# An antibody Fv against a DNA-packaging protein

Our target was a DNA-packaging protein from Eubacteriales, or possibly one domain of it. The site was a largely helical surface, bordered by loops rich in charged side chains.

Target sequence: MSQVEDIRRALRISNDSLDDEIRDTIDAAVLDLRTAGAGRGDVDALTRMAVKLYARWQFDYRGKGEQYRQAYESLKAALSLCPEYREDDGDG

The binder was an antibody Fv, with residues numbered sequentially along its heavy and light chains.

Starting design: VH: EVQLEESGPELVKPGASVKISCKASGYTSTDLIRNWLRQKPGQGLEWIGWVIYGFTLLNEKFKDKATLTADTSSSIVYMHLSSLTSDDNAVYFCTRDSDLEDTEYWGEGTLLTVSS VL: DILMTQTPLSLPVSLGDQASISCRSSQSLLNSHGNNVLEWYLQKPGQSPTLLIYKASNRASGVPDRFSGSGSGTDFTLKISRVEAEDLGVYYCFQIVQAPYTFGAGTKLEVK

Co-folded model of the target and the binder:
Amino acid sequence: MSQVEDIRRALRISNDSLDDEIRDTIDAAVLDLRTAGAGRGDVDALTRMAVKLYARWQFDYRGKGEQYRQAYESLKAALSLCPEYREDDGDG
Amino acid sequence: EVQLEESGPELVKPGASVKISCKASGYTSTDLIRNWLRQKPGQGLEWIGWVIYGFTLLNEKFKDKATLTADTSSSIVYMHLSSLTSDDNAVYFCTRDSDLEDTEYWGEGTLLTVSS
Amino acid sequence: DILMTQTPLSLPVSLGDQASISCRSSQSLLNSHGNNVLEWYLQKPGQSPTLLIYKASNRASGVPDRFSGSGSGTDFTLKISRVEAEDLGVYYCFQIVQAPYTFGAGTKLEVK
């Protein structure tokens, strides 16, 4: 399943009419993680979780956007402190 | 199908601690997002907190009573309750949003009885 | 904390009646996205609660269209157009706009 399809299902959107917005949201989440120094995990389960939380926040999934924002910010902060996920000056 | 399995009923002494588990199983149980709630005998529902991928928010009322944790590899969320008294007698529920439908799943509940 | 007040606490009905349950909150349940974050649940005797309505008016999957939610801000209503035996139980409203998330005390729908 593509990441766009995964996020579409996570938002309970039944068709592809919002796929461009979903794609932009995924890109924004990835950029936000990189800016916070948490960009190393771009293909693992925790990074996919973060993108899902970000998308649910942005689309206010079930009206729960604020709790997803809090979870996203907590996960982002934790990833930025984890050696496996930190981008440092020597990171290629 | 996704099902939530909570650990079985607990009978404990005052002052003891208990750890209640909530395991999701099924084809599409990819989220580690749970809410915990309780219902005292004959009473309504009370929200305890949420767990999202090992991160938590607790109702301030339970700050010194409950600790929520998650095992991301097994889709199990735990609630540890400490310093138990008869005021903690309740059925404890866990919930998660469905991955496939606009609904949520509820565990069958864990009955906690603190003997006097 | 947001206080949720349900009325009535007990609602005796005959099967086939329309039923209406009110929920009032001490603060607006409108969030920054413009959604009213109010849910309705049914707990049948001996069972776990089930979600009926989210965001004040959206029916959860599998919920019959005889259930409808309405309202905005601080005043919300759940209506059942024709009560069936499977609808009996306790109905709760629940806000998730501000932690701690809080329930109303419940409305028991029962046969008179």
């Amino acid at each position: 399943m593509s990441q766009v399809e995964d996020i579409r299902r996570a938002l309970r959107i039944s068709n592809d009419s919002l796929d461009d917005e979903i794609r932009d949201t995924i890109d924004a989440a990835v950029l936000d993680l990189r800016t916070a120094g948490a960009g190393r995990g771009d293909v693992d389960a925790l990074t996919r979780m973060a993108v899902k939380l970000y998308a649910r926040w942005q689309f206010d999934y079930r009206g729960k956007g604020e709790q997803y924002r809090q979870a996203y910010e907590s996960l982002k902060a934790a990833l930025s402190l984890c050696p496996e996920y930190r981008e440092d000056d020597g990171d290629g | 199908e996704v099902q939530l399995e909570e650990s079985g009923p607990e009978l404990v002494k005052p002052g003891a601690s208990v750890k209640i588990s909530c395991k999701a199983s099924g084809y599409t149980s990819t989220d580690l997002i749970r809410n915990w709630l309780r219902q005292k005998p004959g009473q309504g529902l009370e929200w305890i907190g949420w767990v999202i991928y090992g991160f938590t928010l607790l109702n301030e009322k339970f700050k010194d009573k409950a600790t929520l944790t998650a095992d991301t590899s097994s889709s199990i969320v735990y609630m540890h309750l400490s310093s138990l008294t008869s005021d903690d007698n309740a059925v404890y529920f866990c919930t998660r949003d469905s991955d496939l439908e606009d609904t949520e799943y509820w565990g069958e509940g864990t009955l906690l009885t603190v003997s006097s | 904390d947001i206080l949720m007040t349900q009325t009535p606490l007990s609602l005796p009905v005959s099967l086939g009646d329309q039923a209406s349950i009110s929920c009032r909150s001490s603060q607006s349940l409108l969030n920054s996205h413009g959604n009213n974050v109010l849910e309705w649940y049914l707990q049948k005797p001996g069972q776990s609660p089930t979600l009926l309505i989210y965001k004040a008016s959206n029916r959860a999957s599998g919920v019959p269209d005889r259930f409808s939610g309405s309202g905005s801000g601080t005043d919300f209503t759940l209506k059942i157009s024709r009560v069936e035996a499977e609808d009996l139980g306790v109905y709760y409203c629940f806000q998730i706009v501000q932690a701690p998330y809080t329930f109303g005390a419940g409305t028991k729908l029962e046969v008179k």

Every structure and binding effect here was computed, and none was measured. Each variant was built from the best design so far and compared with it.

## The CDR3 loops

We began with light I96→V, where the isoleucine lay against target K64. The variant was predicted to keep its affinity, and the starting design stayed in place. Valine still reached K64, so the extra carbon was probably dispensable.

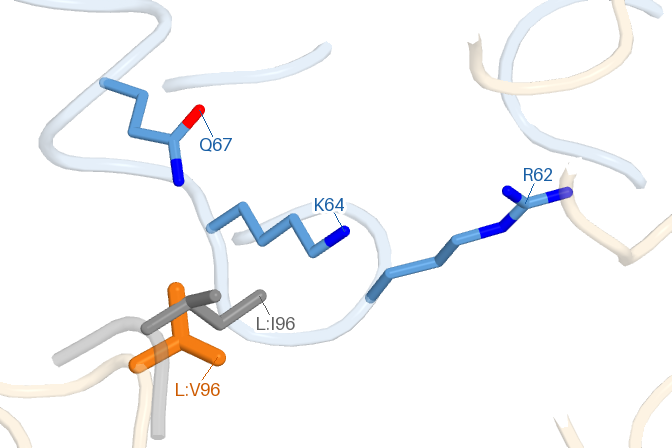
Light I96→V near target R62, K64 and Q67, with the old side chain gray, the new one orange and the target blue. Throughout, dashed lines are the polar contacts of just the one model drawn; the text follows the consensus of the predictions, so the two can differ.

Heavy E101→T changed a residue that shared a backbone hydrogen bond with target R12. The model left this variant just as able to bind, and it was not kept. Threonine only grazed R12, suggesting that this bond mattered little.

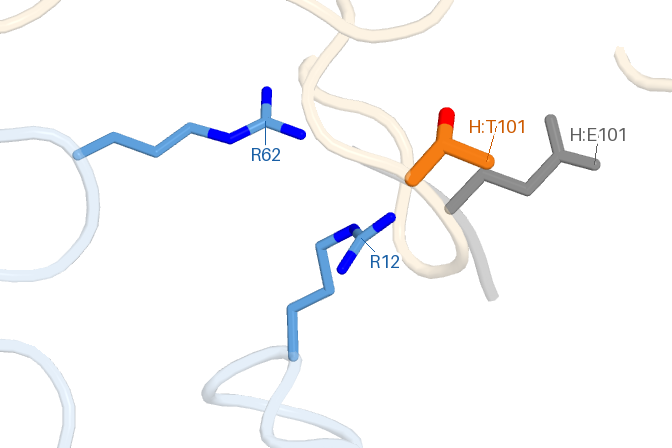
Heavy E101→T with target R12 and R62.

Next came heavy D99→N with light I96→W. The aspartate had a backbone hydrogen bond to target R12, and the isoleucine touched target K64. The pair was predicted to be highly unfavorable to binding and was dropped. No reliable bound arrangement emerged. Tryptophan may have crowded K64, or the lost negative charge may have mattered, but we could not separate the two.

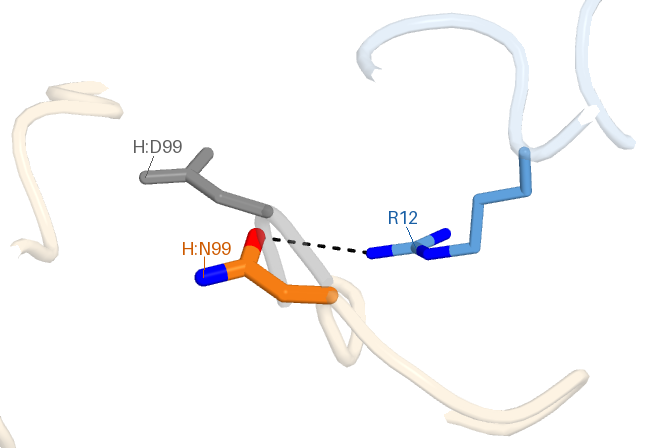
Heavy D99→N with target R12.

Heavy D97→W replaced an aspartate that formed salt bridges with target R62 and K64 and a hydrogen bond with target Y68. This sharply weakened predicted affinity, and the aspartate stayed. Tryptophan rested against target K64, Q67 and Y68, but a neutral ring cannot form salt bridges. The two basic side chains probably needed a compact acid here.

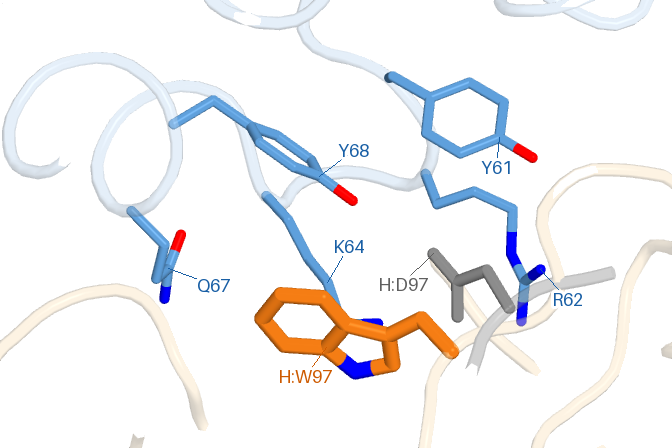
Heavy D97→W among target Y61, R62, K64, Q67 and Y68.

## Light CDR1 and the target loop

Light V37→S changed a valine that sat against target G63. In the model this looked like an improvement, and it became the best design so far. Serine hydrogen-bonded to the G63 backbone, while heavy L32 and I33 gained contacts with target R56 and Q67, respectively. Glycine leaves its backbone exposed, and a smaller neighbor may have let that loop settle more comfortably.

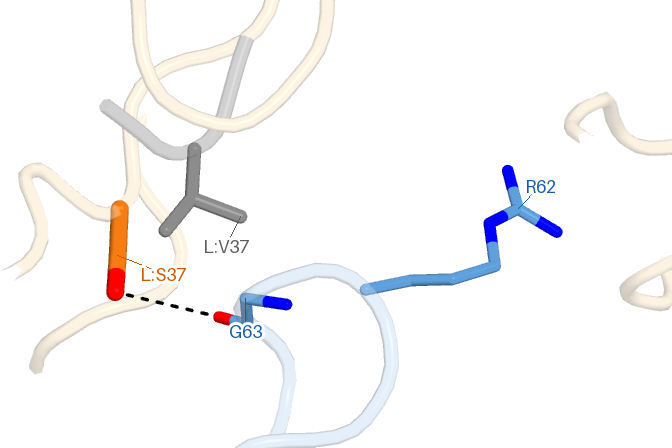
Light V37→S beside target R62 and G63.

Nearby, light N35→V removed an amide that hydrogen-bonded to target D60. The variant lost a great deal of predicted affinity and was discarded. Valine hardly reached D60 and had no side-chain donor to offer, which probably deprived the carboxylate of an important partner.

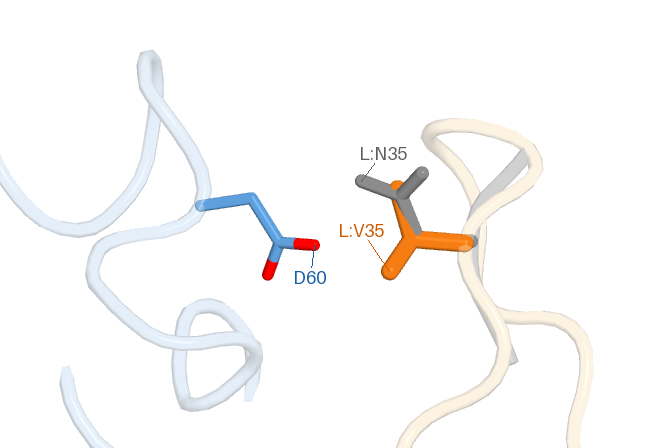
Light N35→V with target D60.

We then had light H33→Y with light Y101→Q. The histidine hydrogen-bonded to the backbone of target W57 and Q58 and touched target D60, while the tyrosine lay against target Q67. The pair was expected to leave the binder less able to bind, and we set it aside.

The new Y33 bonded to W57 and touched target D60 and G65, but lost the Q58 bond. Light Q101 scarcely met Q67, and heavy D31 lost its salt bridges to target K52 and R56. This variant alone could not tell us which replacement was responsible.

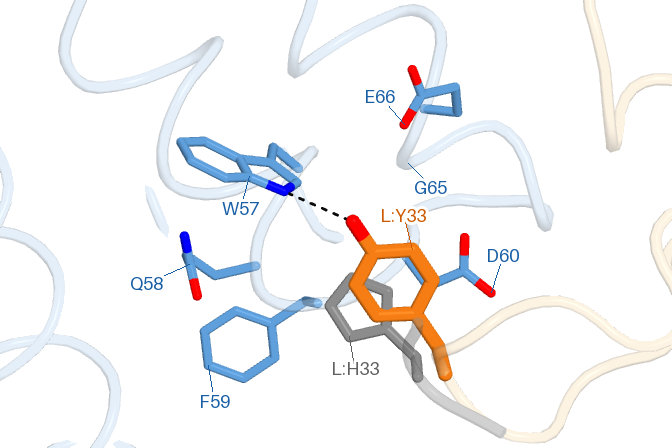
Light H33→Y near target W57, Q58, F59, D60, G65 and E66.

## The heavy-chain loops

Heavy S98→T added a methyl group to a residue sharing a backbone hydrogen bond with target Y61. It seemed inconsequential for predicted binding and was not adopted. The bond survived, as a backbone interaction well might. Heavy D31 again lost its salt bridges, hinting that they were not essential.

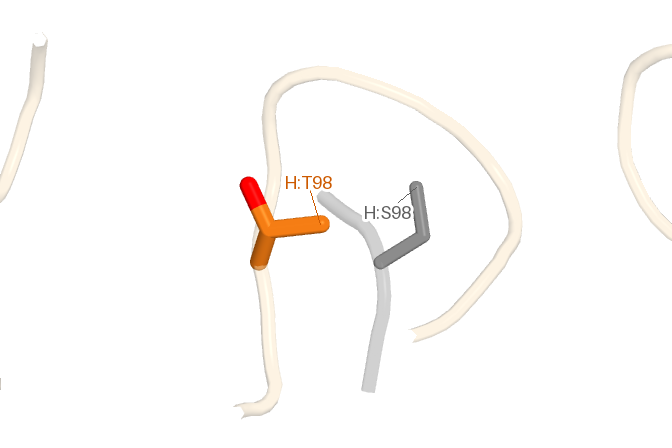
Heavy S98→T, with no target residue close enough to be drawn.

Heavy L32→G removed a side chain that leaned on target R56. Predicted affinity improved, and this became the best design so far. Glycine made no lasting target contact, heavy D31 let go of R56, and heavy I52 picked up target Q67. Less bulk or a freer backbone may have helped the loop seat itself, though the contacts did not settle the matter.

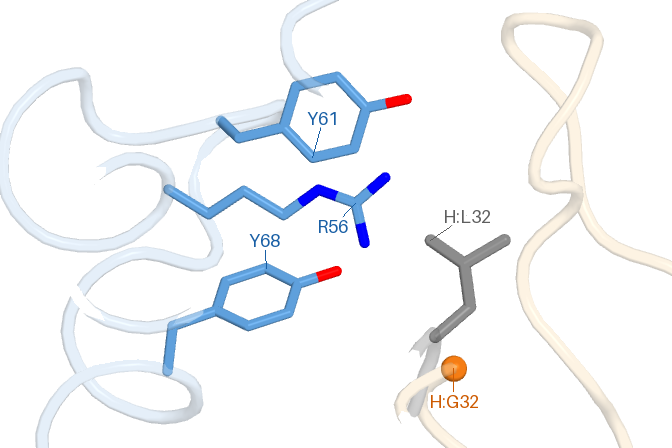
Heavy L32→G near target R56, Y61 and Y68.

Heavy L58→Y changed a residue with no regular target contact. In the model it looked like a step backward, so leucine stayed. Tyrosine did not engage the target either, but heavy D31, I33 and I52 lost contacts with target M49, K64 and Q67, respectively, while others formed. Any effect was probably indirect, perhaps through the shape of heavy CDR2.

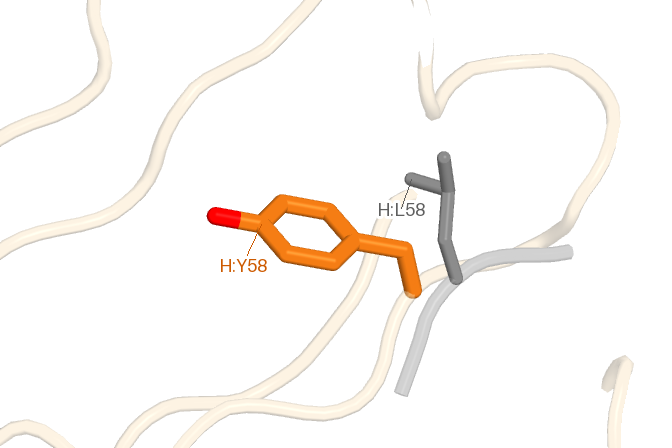
Heavy L58→Y, with no target residue near enough to show.

In the same loop, heavy Y53→F came with heavy G54→I. The tyrosine rested on target L46 and M49, and the glycine had no consistent partner. The variant gained predicted affinity and became the best design so far. Phenylalanine kept both contacts, while isoleucine added none. Shedding a hydroxyl may have suited that hydrophobic patch, or isoleucine may have stiffened the loop, but neither replacement was tested alone.

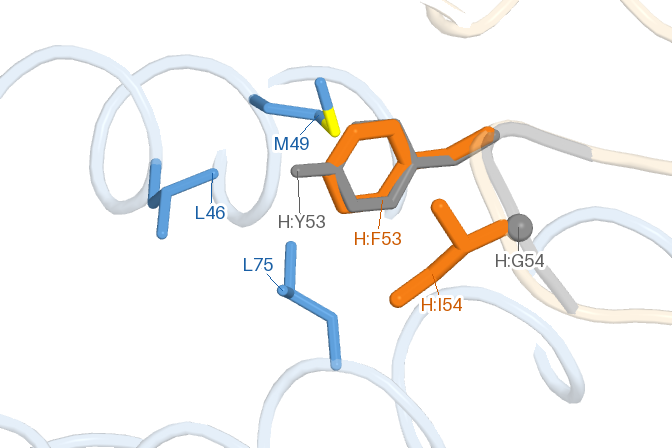
Heavy Y53→F and G54→I near target L46, M49 and L75.

## Around the target's basic residues

Light S37→G removed the serine that hydrogen-bonded to the backbone of target G63. The variant was predicted to bind just as well, and we retained serine. Glycine made no stable contact, although light K55 gained a bond to the backbone of target D60. The earlier gain at this position therefore probably owed more to removing valine's bulk than to serine's hydrogen bond.

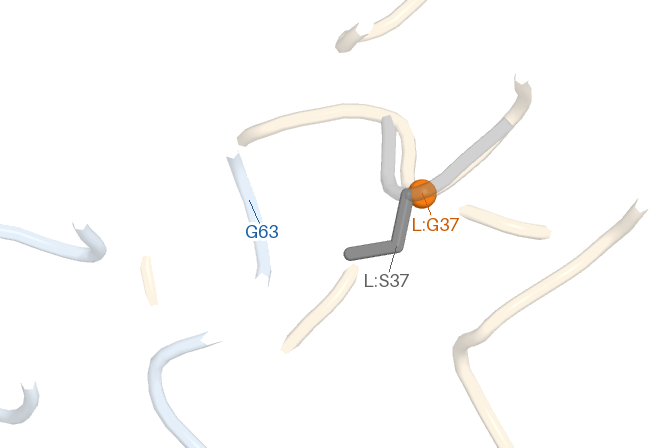
Light S37→G beside target G63.

Heavy D102→E lengthened an acid that lay against target R12 and formed a salt bridge with it. This seemed to make no difference to predicted binding and was not kept. Glutamate still touched R12 without the bridge, suggesting that the pairing was optional.

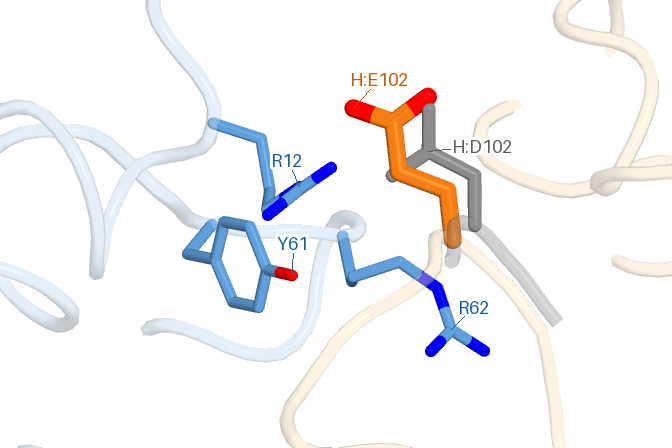
Heavy D102→E with target R12, Y61 and R62.

Heavy D31→Y was paired with light Y54→W. The aspartate touched target M49 and formed a salt bridge with target K52, while the framework tyrosine lay against target R62. Predicted affinity stayed about where it was, and neither was adopted. Heavy Y31 spread across target M49, K52, L53 and R56, and light W54 stayed on R62. Broader packing may have offset the lost bridge, though the individual effects were unknown.

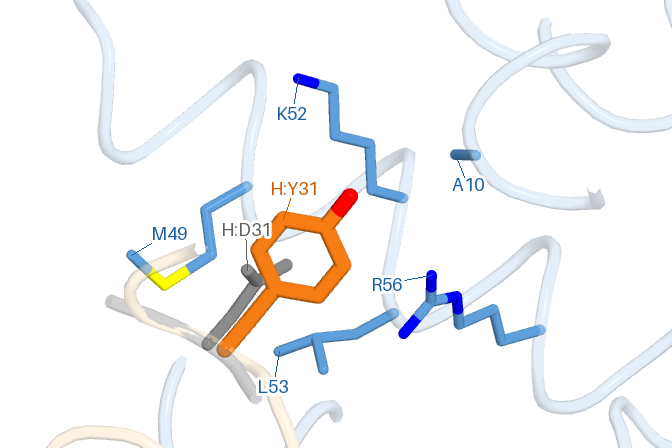
Heavy D31→Y near target A10, M49, K52, L53 and R56.

## The helical face

Heavy F55→Y added a hydroxyl to a ring resting on target S74 and L75. In the model it looked like a wash, and phenylalanine stayed. Tyrosine made the same contacts, so the ring presumably did the work.

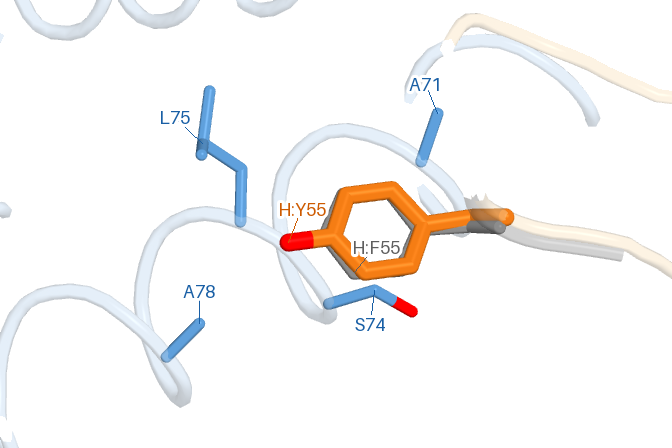
Heavy F55→Y near target A71, S74, L75 and A78.

Light Y101→Q returned by itself, again replacing the ring against target Q67. The variant kept its predicted affinity and was not carried forward. Glutamine only brushed Q67, while light I96 gained a backbone hydrogen bond to it. That made light H33→Y the likelier cause of the earlier pair's loss, although the surrounding design had since changed.

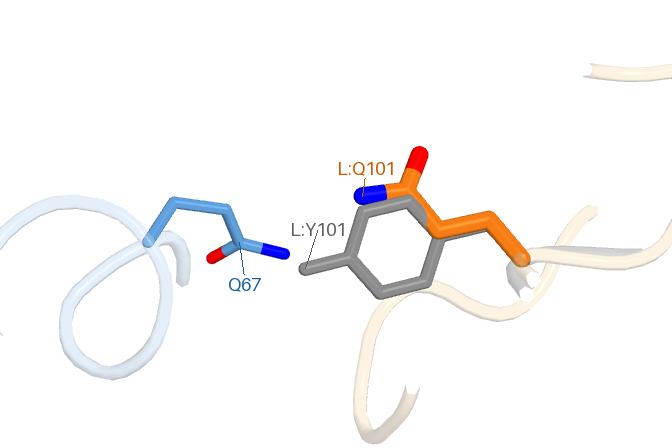
Light Y101→Q with target Q67.

Heavy D31→Q came with heavy F55→H. The aspartate touched target M49 and paired with target K52, and the phenylalanine covered target S74 and L75. The variant was expected to be less able to bind and was rejected. Glutamine kept only a contact with K52, while histidine touched target A71, S74 and L75 and hydrogen-bonded to S74. Perhaps glutamine offered neither charge nor broad packing, or histidine was too polar beside L75. We could not assign the loss to either.

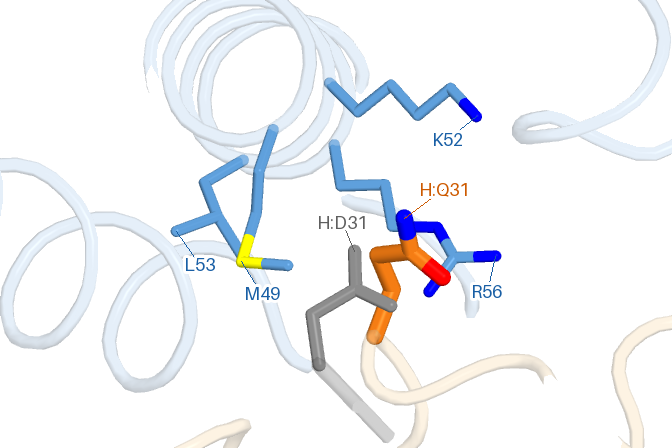
Heavy D31→Q near target M49, K52, L53 and R56.

## What this target wants

The best design overall carried light V37→S and heavy L32→G, Y53→F and G54→I. It was predicted to bind far better than the start, with a confidently modelled interface.

Final design: VH: EVQLEESGPELVKPGASVKISCKASGYTSTDGIRNWLRQKPGQGLEWIGWVIFIFTLLNEKFKDKATLTADTSSSIVYMHLSSLTSDDNAVYFCTRDSDLEDTEYWGEGTLLTVSS VL: DILMTQTPLSLPVSLGDQASISCRSSQSLLNSHGNNSLEWYLQKPGQSPTLLIYKASNRASGVPDRFSGSGSGTDFTLKISRVEAEDLGVYYCFQIVQAPYTFGAGTKLEVK

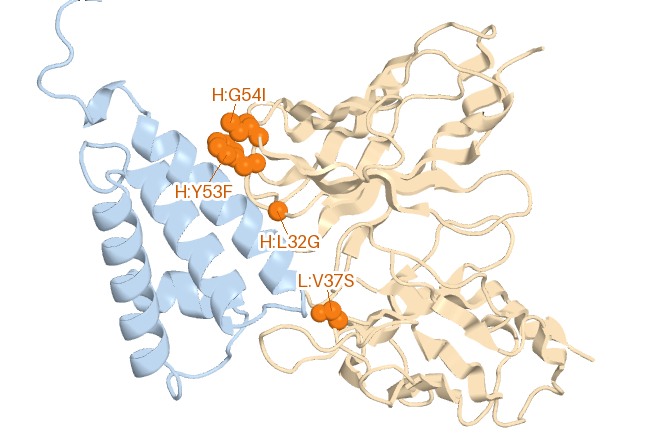
The final complex, with the target pale blue, the binder pale orange and the side chains that differ from the start as orange spheres.

At the target loop, the predictions favored polar partners: an acid at heavy 97 for target R62 and K64, and hydrogen-bonding side chains for target D60, supplied by light N35 and the untested light N31. They favored serine or glycine at light 37 beside target G63 and, less certainly, histidine at light 33 against the backbone of target W57 and Q58.

On the helices, they favored phenylalanine at heavy 53 over target L46 and M49, in company with heavy I54, and phenylalanine or tyrosine at heavy 55 over target S74 and L75. Heavy I33, W50 and I52 covered the surface around target Q67 but were never varied. Glycine was preferred to leucine at heavy 32, and the individual contacts with target R12 appeared negotiable.

The predictions argued most strongly against trading heavy D97 for a bulky neutral ring, making light N35 hydrophobic, or combining heavy N99 with light W96. They also disfavored tyrosine at heavy 58 and the pairing of heavy Q31 with heavy H55. Overall, they favored keeping the central charge pairs and hydrogen bonds, with small residues where the loops came close.